The starting design is an antibody Fv modelled against a PucR family transcriptional regulator from Streptomyces.

Target sequence: MTDASTDPRVGALLELTQGLLTRYTELASSVAGQLPGPVRAELVDHVQTVAQEARDRYAEIAAMPYQSAADRIEDYARQPGIDDAQRRILRGAVRVARGEQL

Starting design: VH: QVQLVQSGAEVRKPGASVTVSCKTSGYTFTKYQIVWVRQAPGQGLEWMGVINPYFDITYFAQKFKGRVTLTRDTSTSTVFMELSSLRSDDTAIYYCARWDIDLASEDITLAFDFWGQGTLVTVSS VL: DIVMTQSPLSLPVTPGEAASISCRSSQSVVTKKGNNFLDWYLQKPGQSPQLLIYLASNRFTGVPHRFSGSGSGTEFTLKISRVEAEDVGVYYCMQLYGEPTFGQGTKVEIK

Structure prediction before any mutation:
Amino acid sequence: MTDASTDPRVGALLELTQGLLTRYTELASSVAGQLPGPVRAELVDHVQTVAQEARDRYAEIAAMPYQSAADRIEDYARQPGIDDAQRRILRGAVRVARGEQL
Amino acid sequence: QVQLVQSGAEVRKPGASVTVSCKTSGYTFTKYQIVWVRQAPGQGLEWMGVINPYFDITYFAQKFKGRVTLTRDTSTSTVFMELSSLRSDDTAIYYCARWDIDLASEDITLAFDFWGQGTLVTVSS
Amino acid sequence: DIVMTQSPLSLPVTPGEAASISCRSSQSVVTKKGNNFLDWYLQKPGQSPQLLIYLASNRFTGVPHRFSGSGSGTEFTLKISRVEAEDVGVYYCMQLYGEPTFGQGTKVEIK
Repeated sequence: MTDASTDPRVGALLELTQGLLTRYTELASSVAGQLPGPVRAELVDHVQTVAQEARDRYAEIAAMPYQSAADRIEDYARQPGIDDAQRRILRGAVRVARGEQL
Repeated sequence: QVQLVQSGAEVRKPGASVTVSCKTSGYTFTKYQIVWVRQAPGQGLEWMGVINPYFDITYFAQKFKGRVTLTRDTSTSTVFMELSSLRSDDTAIYYCARWDIDLASEDITLAFDFWGQGTLVTVSS
Repeated sequence: DIVMTQSPLSLPVTPGEAASISCRSSQSVVTKKGNNFLDWYLQKPGQSPQLLIYLASNRFTGVPHRFSGSGSGTEFTLKISRVEAEDVGVYYCMQLYGEPTFGQGTKVEIK
């Protein structure tokens, strides 16, 4: 799957967002029983709205096309017209972009 | 397996107090609230109150405020219901039940999903 | 308090027949977002109540598909498509919109 969730930074933010949403909804669940009924009804609706918005954004971001610099260089190197010497240089650049050489 | 196991039947005189215990197992005690519901002989169901065992906070039906106390012991996963100033019309079967409130799931839940076996409390002179 | 009124209060049925139980609330138990805070419970003879349906229409785990719930706002229905002998007992609706209250119960019995 080549989507935004494969970017380490985006993946970390998506994980953080999911964790915060989980904690928020768990806290709401833990206190709802002690609320007066009309207040509980408003809380349930509010939590559903926030959770749905967060899920929708998560899905949008996770589905965004993502290609690392290394992946872009690899795709370029596969094009017709790239000769063996050029391809060798590009493979070296891919290894650097992935942190394999210093 | 979620289980709620209640203490045995009690007999009391008017004016006394009674305590019924509800020992839970098969789930994380502090993640779910516990409600108390009673049923007088040949009658329907009447909600009495709820305890949040994590925060140790309670909410009671207006009818029972001042007479009912809910407490818990997290080390034994047990909730206690005390009803004071007993009257003959307090004769009933008292149930504990787990209040499943789950707002984290896309399909939310709000229900009393597992019940204790009930405890008969008889108040007579 | 929100008053829950069930009908009928007694429902004799022949096994294999459909059964329908009505529950009406004195005020709306649906939220602005459409959540119906209405549950159905069955109390079989000599047993504790057991959850059947939550939020008007969702079957609890392990509940046979012959049970279905419907309705919104102030009017709710529990249907049993083909009553079996094990379905006898008292059925209660309960609302969670306000302070929890139960209907009076509907006693379902065979023959």

Residues are numbered sequentially along each chain, not by an antibody convention. The prefixes H: and L: mark the binder's heavy and light chains, and residues without a prefix belong to the target. All structures and outcomes here are computed predictions, with no experimental measurement behind them.

The Fv sits across two target helices joined by a short turn. CDR-H1 and CDR-H2 meet the end of the first helix, around Ser30 and Gln34. CDR-H3 spans both helices, with H:Trp99 against Gly33 and Arg40, and H:Leu103 among Ala28, Ser29, Val44 and Val47. The light chain follows the second helix, where CDR-L3 hydrogen bonds to Arg40 and CDR-L1 gathers around Asp45. Each trial is made on, and compared with, the best design so far, called the template.

## Trial 1: H:Q33N

The replacement H:Q33N in CDR-H1 is predicted to be beneficial. H:Gln33 hydrogen bonds to Gln34 and to the backbones of Ser29 and Ser30. Asparagine, with the same amide on a shorter arm, keeps only the bond to the Ser30 backbone, while H:Asn52 gains a bond to the Ser30 side chain. The shorter residue may let this polar cluster settle more comfortably against the helix. The variant becomes the template.

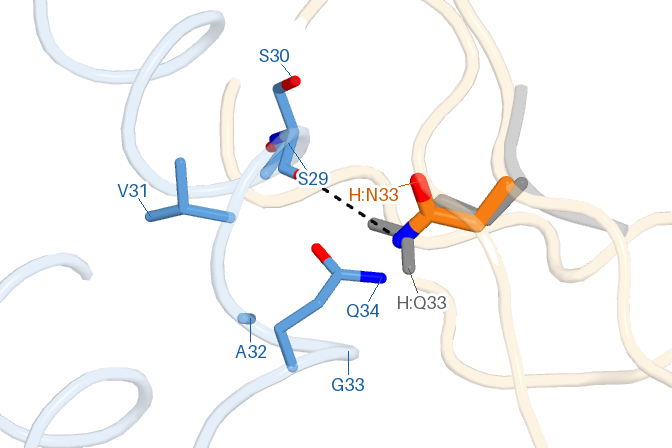
H:Q33N beside target residues Ser29 to Gln34, with the old side chain in gray, the new one in orange and the target in blue. Only one of the repeated predictions is pictured each time, with dashes for its possible hydrogen bonds; the description keeps to bonds found in a majority of the models.

## Trial 2: H:L103R

With H:L103R in CDR-H3, the design is expected to be a much weaker binder. H:Leu103 lies between the helices against Ala28, Ser29, Val44 and Val47, and its backbone hydrogen bonds to Ser29. The arginine variant cannot be placed reliably on the target, so its contacts are unknown. A long, charged side chain is probably a poor match for this largely nonpolar patch. The template keeps leucine.

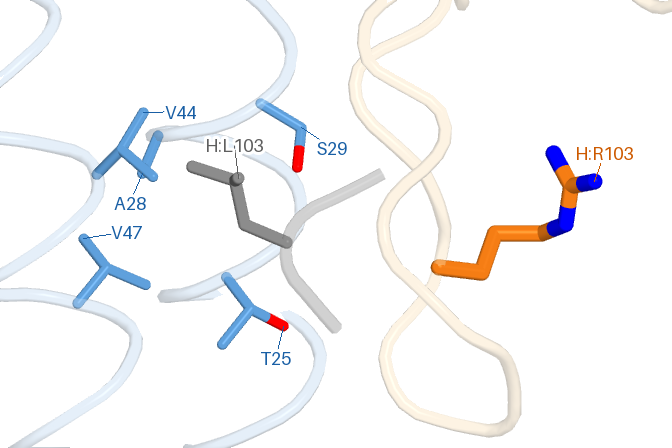
H:L103R, laid onto the earlier design's pose, with Thr25, Ala28, Ser29, Val44 and Val47.

## Trial 3: H:Y59V/L:Y97F

The pair H:Y59V/L:Y97F is predicted to be neutral. In CDR-H2, valine touches Gln34 as tyrosine does, and H:Asn52 now packs there too. In CDR-L3, phenylalanine preserves the contact with Ala41. Unless the two effects cancel, neither the large ring at H:59 nor the hydroxyl at L:97 seems to contribute much. The template is unchanged.

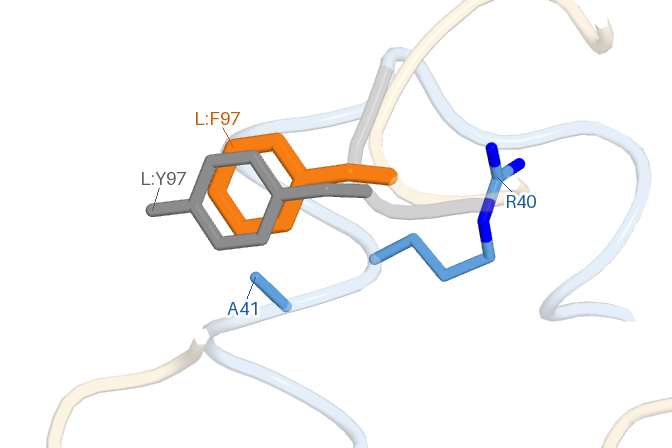
L:Y97F with Arg40 and Ala41.

## Trial 4: H:I108L/L:T31I

After H:I108L/L:T31I, the modelled interaction gets weaker. The CDR-H3 residue H:108 shifts its contact from Gln48 to Val44. In CDR-L1, isoleucine still packs on Ala41 and Asp45 and adds Val44, but it lacks the hydroxyl with which threonine hydrogen bonds to Asp45. Elsewhere, L:Asn35 loses its bond to Asp45, H:Asn33 its bond to Ser30, and L:Phe37 its contact with Ala41. Depriving a carboxylate of polar partners is a plausible cost, although either replacement could be responsible. Neither is kept.

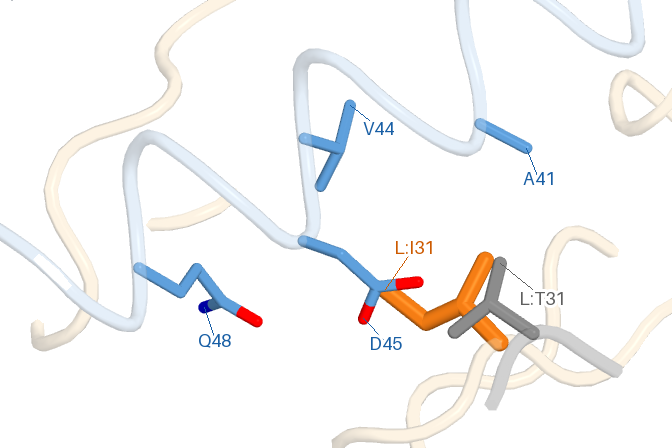
L:T31I with Ala41, Val44, Asp45 and Gln48.

## Trial 5: H:I101D/L:F37Y

The variant H:I101D/L:F37Y is predicted to bind far worse. In the template, H:Ile101 of CDR-H3 rests on Ser29 and Ala32, and L:Phe37 of CDR-L1 on Ala41 and Val44. No dependable binding arrangement emerges for the variant. Each replacement brings a polar group to a packing site, and burying the aspartate's charge could be especially costly, but the trial cannot separate the two. Both are discarded.

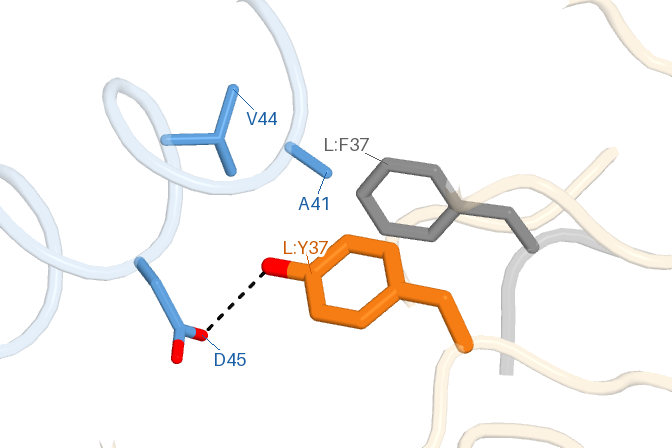
L:F37Y with Ala41, Val44 and Asp45.

## Trial 6: H:W99F/H:A104S

The modelled interaction gets stronger with H:W99F/H:A104S, both in CDR-H3. Phenylalanine retains tryptophan's contacts with Gly33 and Arg40, while serine, like alanine, only grazes Thr25, Ser29 and Arg55. H:Asn33 now packs against Gly33, and H:Val50 against Gly33 and Gln34. On the light chain, L:Thr31 leaves Ala41 and the L:Gly98 backbone loses its bond to Arg40.

Glycine has no side chain, so a partner can come very close to the helix at Gly33, and the smaller ring may allow its neighbours to do so. The serine's share is not isolated, however. Both replacements enter the template.

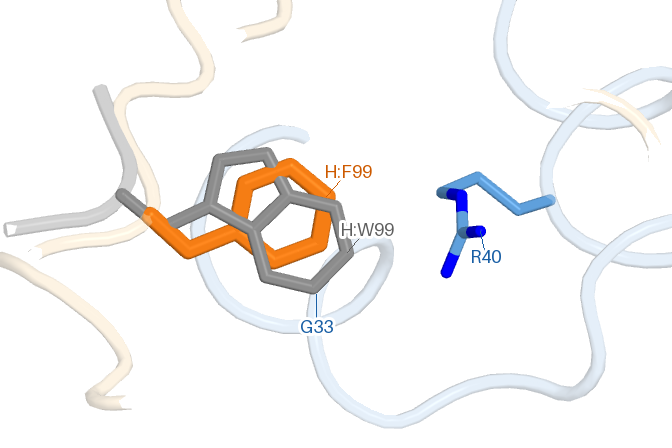
H:W99F with Gly33 and Arg40.

## Trial 7: H:F99L

On its own, H:F99L is predicted to be deleterious. Leucine still touches Gly33 but no longer reaches Arg40, and H:Asn33 also comes away from Gly33. The return of the contacts from L:Thr31 to Ala41 and from L:Gly98 to Arg40 does not compensate. A flat ring probably fills the space between the glycine and the arginine better than a branched aliphatic chain. Phenylalanine stays.

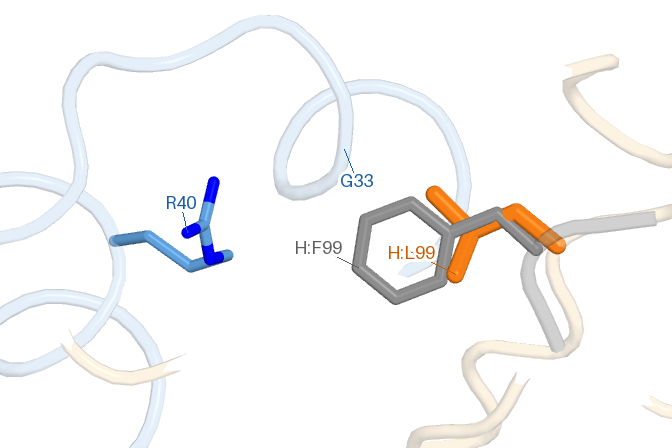
H:F99L with Gly33 and Arg40.

## Trial 8: H:L103V/H:L110I

The CDR-H3 pair H:L103V/H:L110I is expected to give a weaker binder. H:Val103 keeps Ser29, Val44, Val47 and the backbone hydrogen bond, but exchanges Ala28 for Thr25. H:110 stays marginal, brushing Arg40 instead of Val44, and L:Gly98 regains its bond to Arg40. The shorter valine may fill the space between the helices less well, though an effect from H:110 cannot be excluded. The template keeps both leucines.

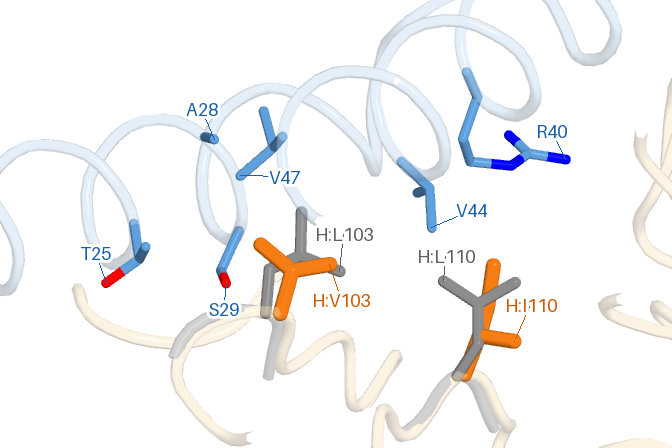
H:L103V/H:L110I with Thr25, Ala28, Ser29, Arg40, Val44 and Val47.

## Trial 9: H:F99L/L:Y97P

Combining H:F99L/L:Y97P is predicted to be strongly deleterious. As in trial 7, H:Leu99 misses Arg40, H:Asn33 leaves Gly33 and L:Gly98 bonds to Arg40. Proline gives up tyrosine's packing on Ala41 and merely skims Gly37, Pro38 and Ala41, while L:Lys33 loses contact with Gln48. The drop exceeds that for H:F99L alone, which points to an added cost from proline. It may be too short to cover Ala41, or may constrain the CDR-L3 backbone unfavorably. The template stands.

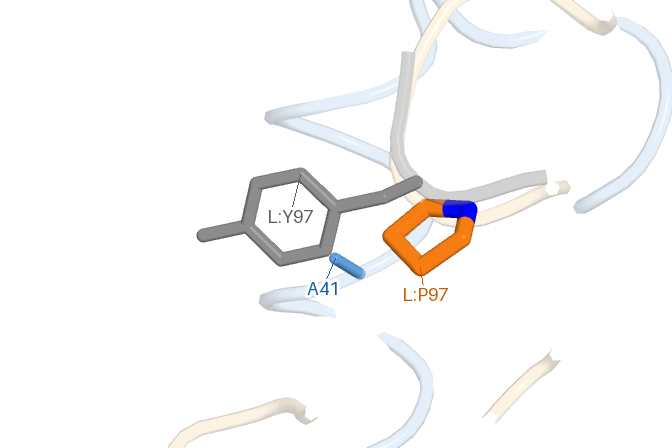
L:Y97P with Ala41.

## Trial 10: H:N33S/H:I101T

With H:N33S/H:I101T, the modelled interaction gets much weaker. H:Ser33 still touches Gly33 but lacks asparagine's bond to the Ser30 backbone. H:Thr101 stays on Ala32 and trades isoleucine's packing on Ser29 for hydrogen bonds to it. H:Asn52 loses its bond to the Ser30 side chain and H:Phe55 leaves Leu27, while L:Thr31 regains Ala41. The new bonds apparently cannot offset a loosened hold around Ser30, reduced nonpolar packing at H:101, or both. Neither replacement is carried forward.

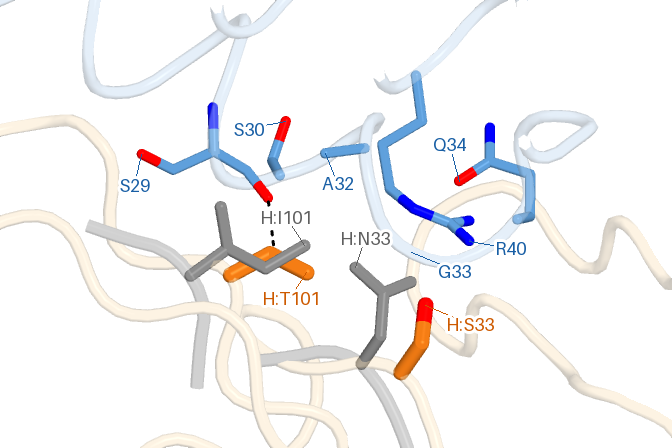
H:N33S/H:I101T with Ser29, Ser30, Ala32, Gly33, Gln34 and Arg40.

## Trial 11: H:L103I/L:Y97F

The design carrying H:L103I/L:Y97F is predicted to bind worse. The contacts do not explain why: isoleucine has the same partners as leucine, phenylalanine stays on Ala41, and L:Thr31 even adds a contact there. Since L:Y97F was part of a neutral pair in trial 3, H:103 is the likelier cause. Isoleucine and valine both branch next to the backbone, which may suit this site less well than leucine's shape. The template is retained.

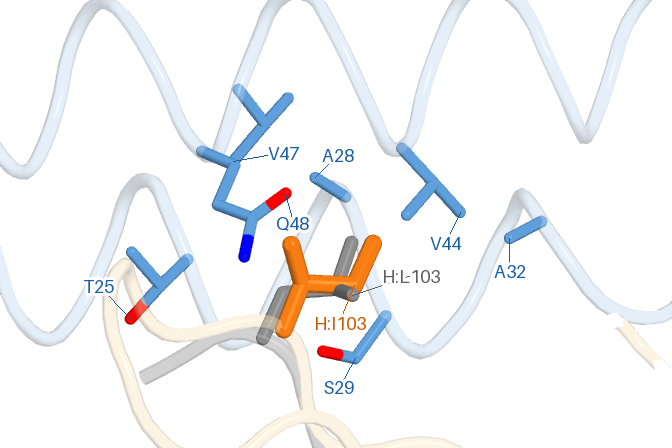
H:L103I with Thr25, Ala28, Ser29, Ala32, Val44, Val47 and Gln48.

## Trial 12: L:K33N/L:F37L

The CDR-L1 replacements L:K33N/L:F37L leave predicted binding about the same. L:Lys33 packs on Asp45 and Gln48, and bonds to Asp45 through its backbone. Asparagine keeps the Asp45 contacts and adds hydrogen bonds to the Asp45 backbone, Gln48 and Thr49. L:Lys32 gains a salt bridge to Glu42 and L:Gly98 bonds to Arg40, but L:Leu37 covers Ala41 without reaching Val44. The polar gains may balance the lost packing, or may be worth little where water competes for the same groups. Neither replacement is adopted.

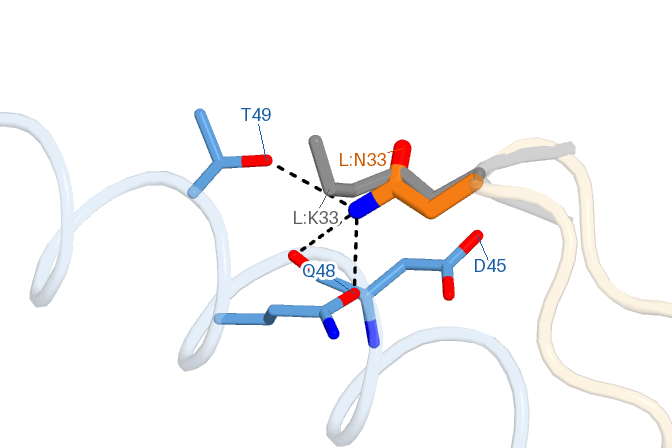
L:K33N with Asp45, Gln48 and Thr49.

## Trial 13: H:F99M/L:Y97F

The pair H:F99M/L:Y97F is expected to make a weaker binder. Methionine touches both Gly33 and Arg40, and L:Phe97 remains on Ala41. L:Gly98 bonds to Arg40, but H:Asn33 again loses Gly33. Given the apparent tolerance for L:Y97F, methionine is the more probable cause. Taken with trial 7, this suggests that reaching Arg40 is not enough, and that the rigid, flat shape of phenylalanine matters. The template does not change.

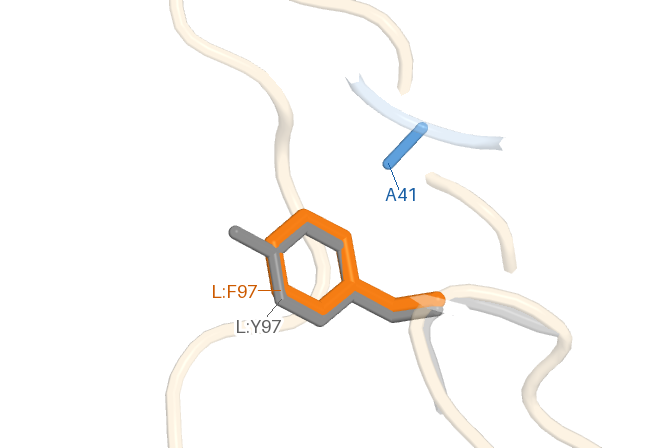
L:Y97F with Ala41.

## Trial 14: H:S104T/L:Y97W

Together, H:S104T/L:Y97W are predicted to be neutral. Threonine packs on Thr25 and Glu26, where serine had only glancing contacts, and tryptophan extends from Ala41 to Pro38. L:Thr31 returns to Ala41 and L:Gly98 to Arg40, while H:Asn33 leaves Gly33. Both positions seem to have room for larger side chains, yet the added contact brings no net gain. The template is kept.

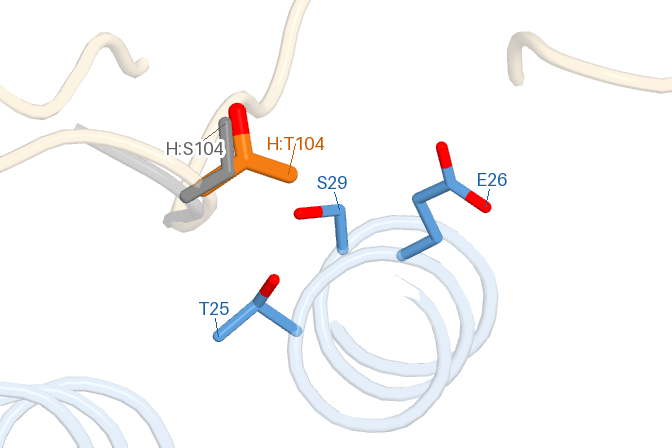
H:S104T with Thr25, Glu26 and Ser29.

## Trial 15: H:E106S

The CDR-H3 replacement H:E106S makes little difference to the modelled interaction. In the template, H:Glu106 packs against Arg55 and forms a salt bridge with it. Serine hardly reaches Gln48, Gln52 or Arg55, and L:Thr31 picks up Ala41. The salt bridge thus appears dispensable, perhaps because a charge pair at the edge of an interface gains little over the same charges in water. Glutamate remains in the template.

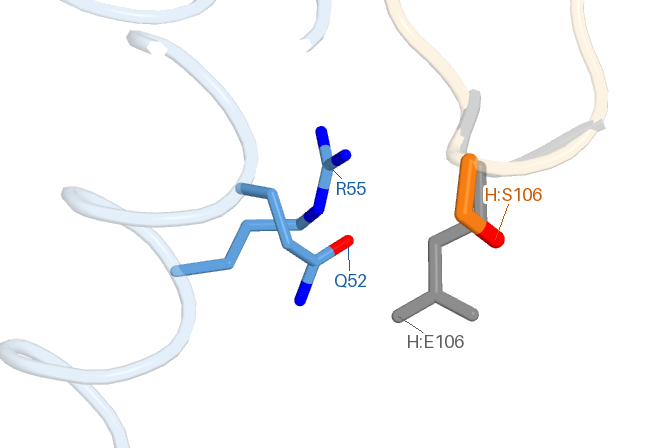
H:E106S with Gln52 and Arg55.

## Trial 16: H:I57K/L:Y97R

With H:I57K/L:Y97R, the design is predicted to bind better. Lysine in CDR-H2 packs on Gln34 as isoleucine did, and arginine takes over tyrosine's contact with Ala41. The L:Gly98 backbone regains its bond to Arg40, but that also happens in variants that fare worse, so the contacts leave the gain largely unexplained. Both new side chains can pack through their aliphatic stems, and their positive charges may complement a target that is acidic overall, although neither forms a salt bridge. The benefit belongs to the pair, and both are carried forward.

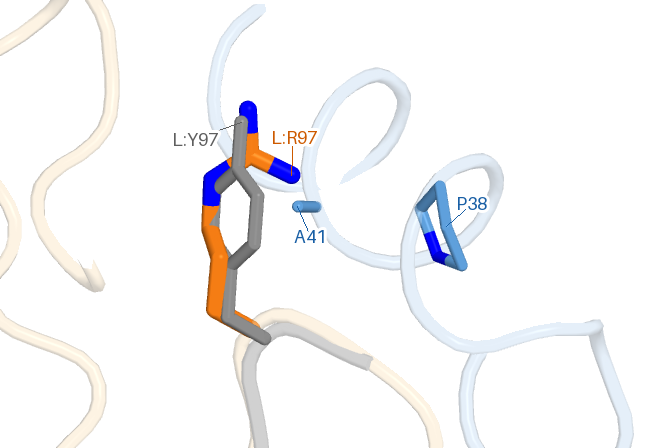
L:Y97R with Pro38 and Ala41.

## The final design

The variant from trial 16 is the best overall. It carries H:Q33N/H:I57K/H:W99F/H:A104S/L:Y97R, has a confidently modelled interface, and is expected to be a much stronger binder than the starting design.

Final design: VH: QVQLVQSGAEVRKPGASVTVSCKTSGYTFTKYNIVWVRQAPGQGLEWMGVINPYFDKTYFAQKFKGRVTLTRDTSTSTVFMELSSLRSDDTAIYYCARFDIDLSSEDITLAFDFWGQGTLVTVSS VL: DIVMTQSPLSLPVTPGEAASISCRSSQSVVTKKGNNFLDWYLQKPGQSPQLLIYLASNRFTGVPHRFSGSGSGTEFTLKISRVEAEDVGVYYCMQLRGEPTFGQGTKVEIK

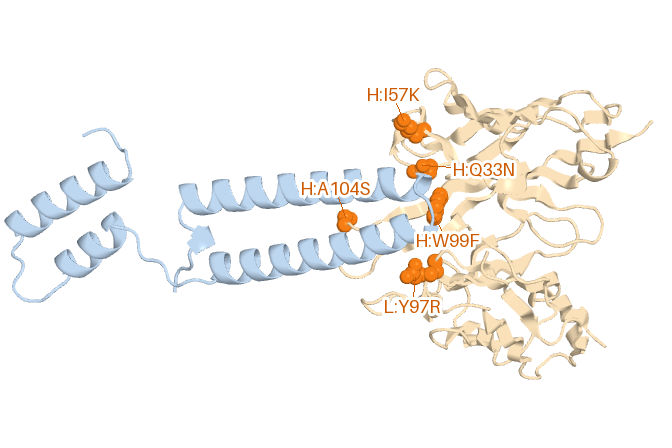
The whole final complex, with the target in pale blue, the binder in pale orange and the side chains that differ from the start as orange spheres.

## What the target wants from a binder

The predictions favor a closely fitted nonpolar centre in CDR-H3. Leucine at H:103 suits the patch formed by Ala28, Ser29, Val44 and Val47, and phenylalanine at H:99 suits the space between Gly33 and Arg40. Isoleucine at H:101 and phenylalanine at L:37 extend this packing, although their roles rest only on paired replacements.

Polar groups flank that centre. The favored arrangement has asparagines at H:33 and H:52 bonding to Ser30, L:Thr31 and L:Asn35 bonding to Asp45, and the CDR-L3 backbone bonding to Arg40. The periphery is more permissive: H:59, H:104 and H:106 accept other residues with little predicted change, and lysine at H:57 with arginine at L:97 is favored as a pair.

The predictions argue against charge at H:103, nonaromatic residues at H:99 and proline at L:97. With less certainty, they also disfavor valine or isoleucine at H:103, polar residues at H:101, and removing the hydrogen bonding groups that face Ser30 and Asp45.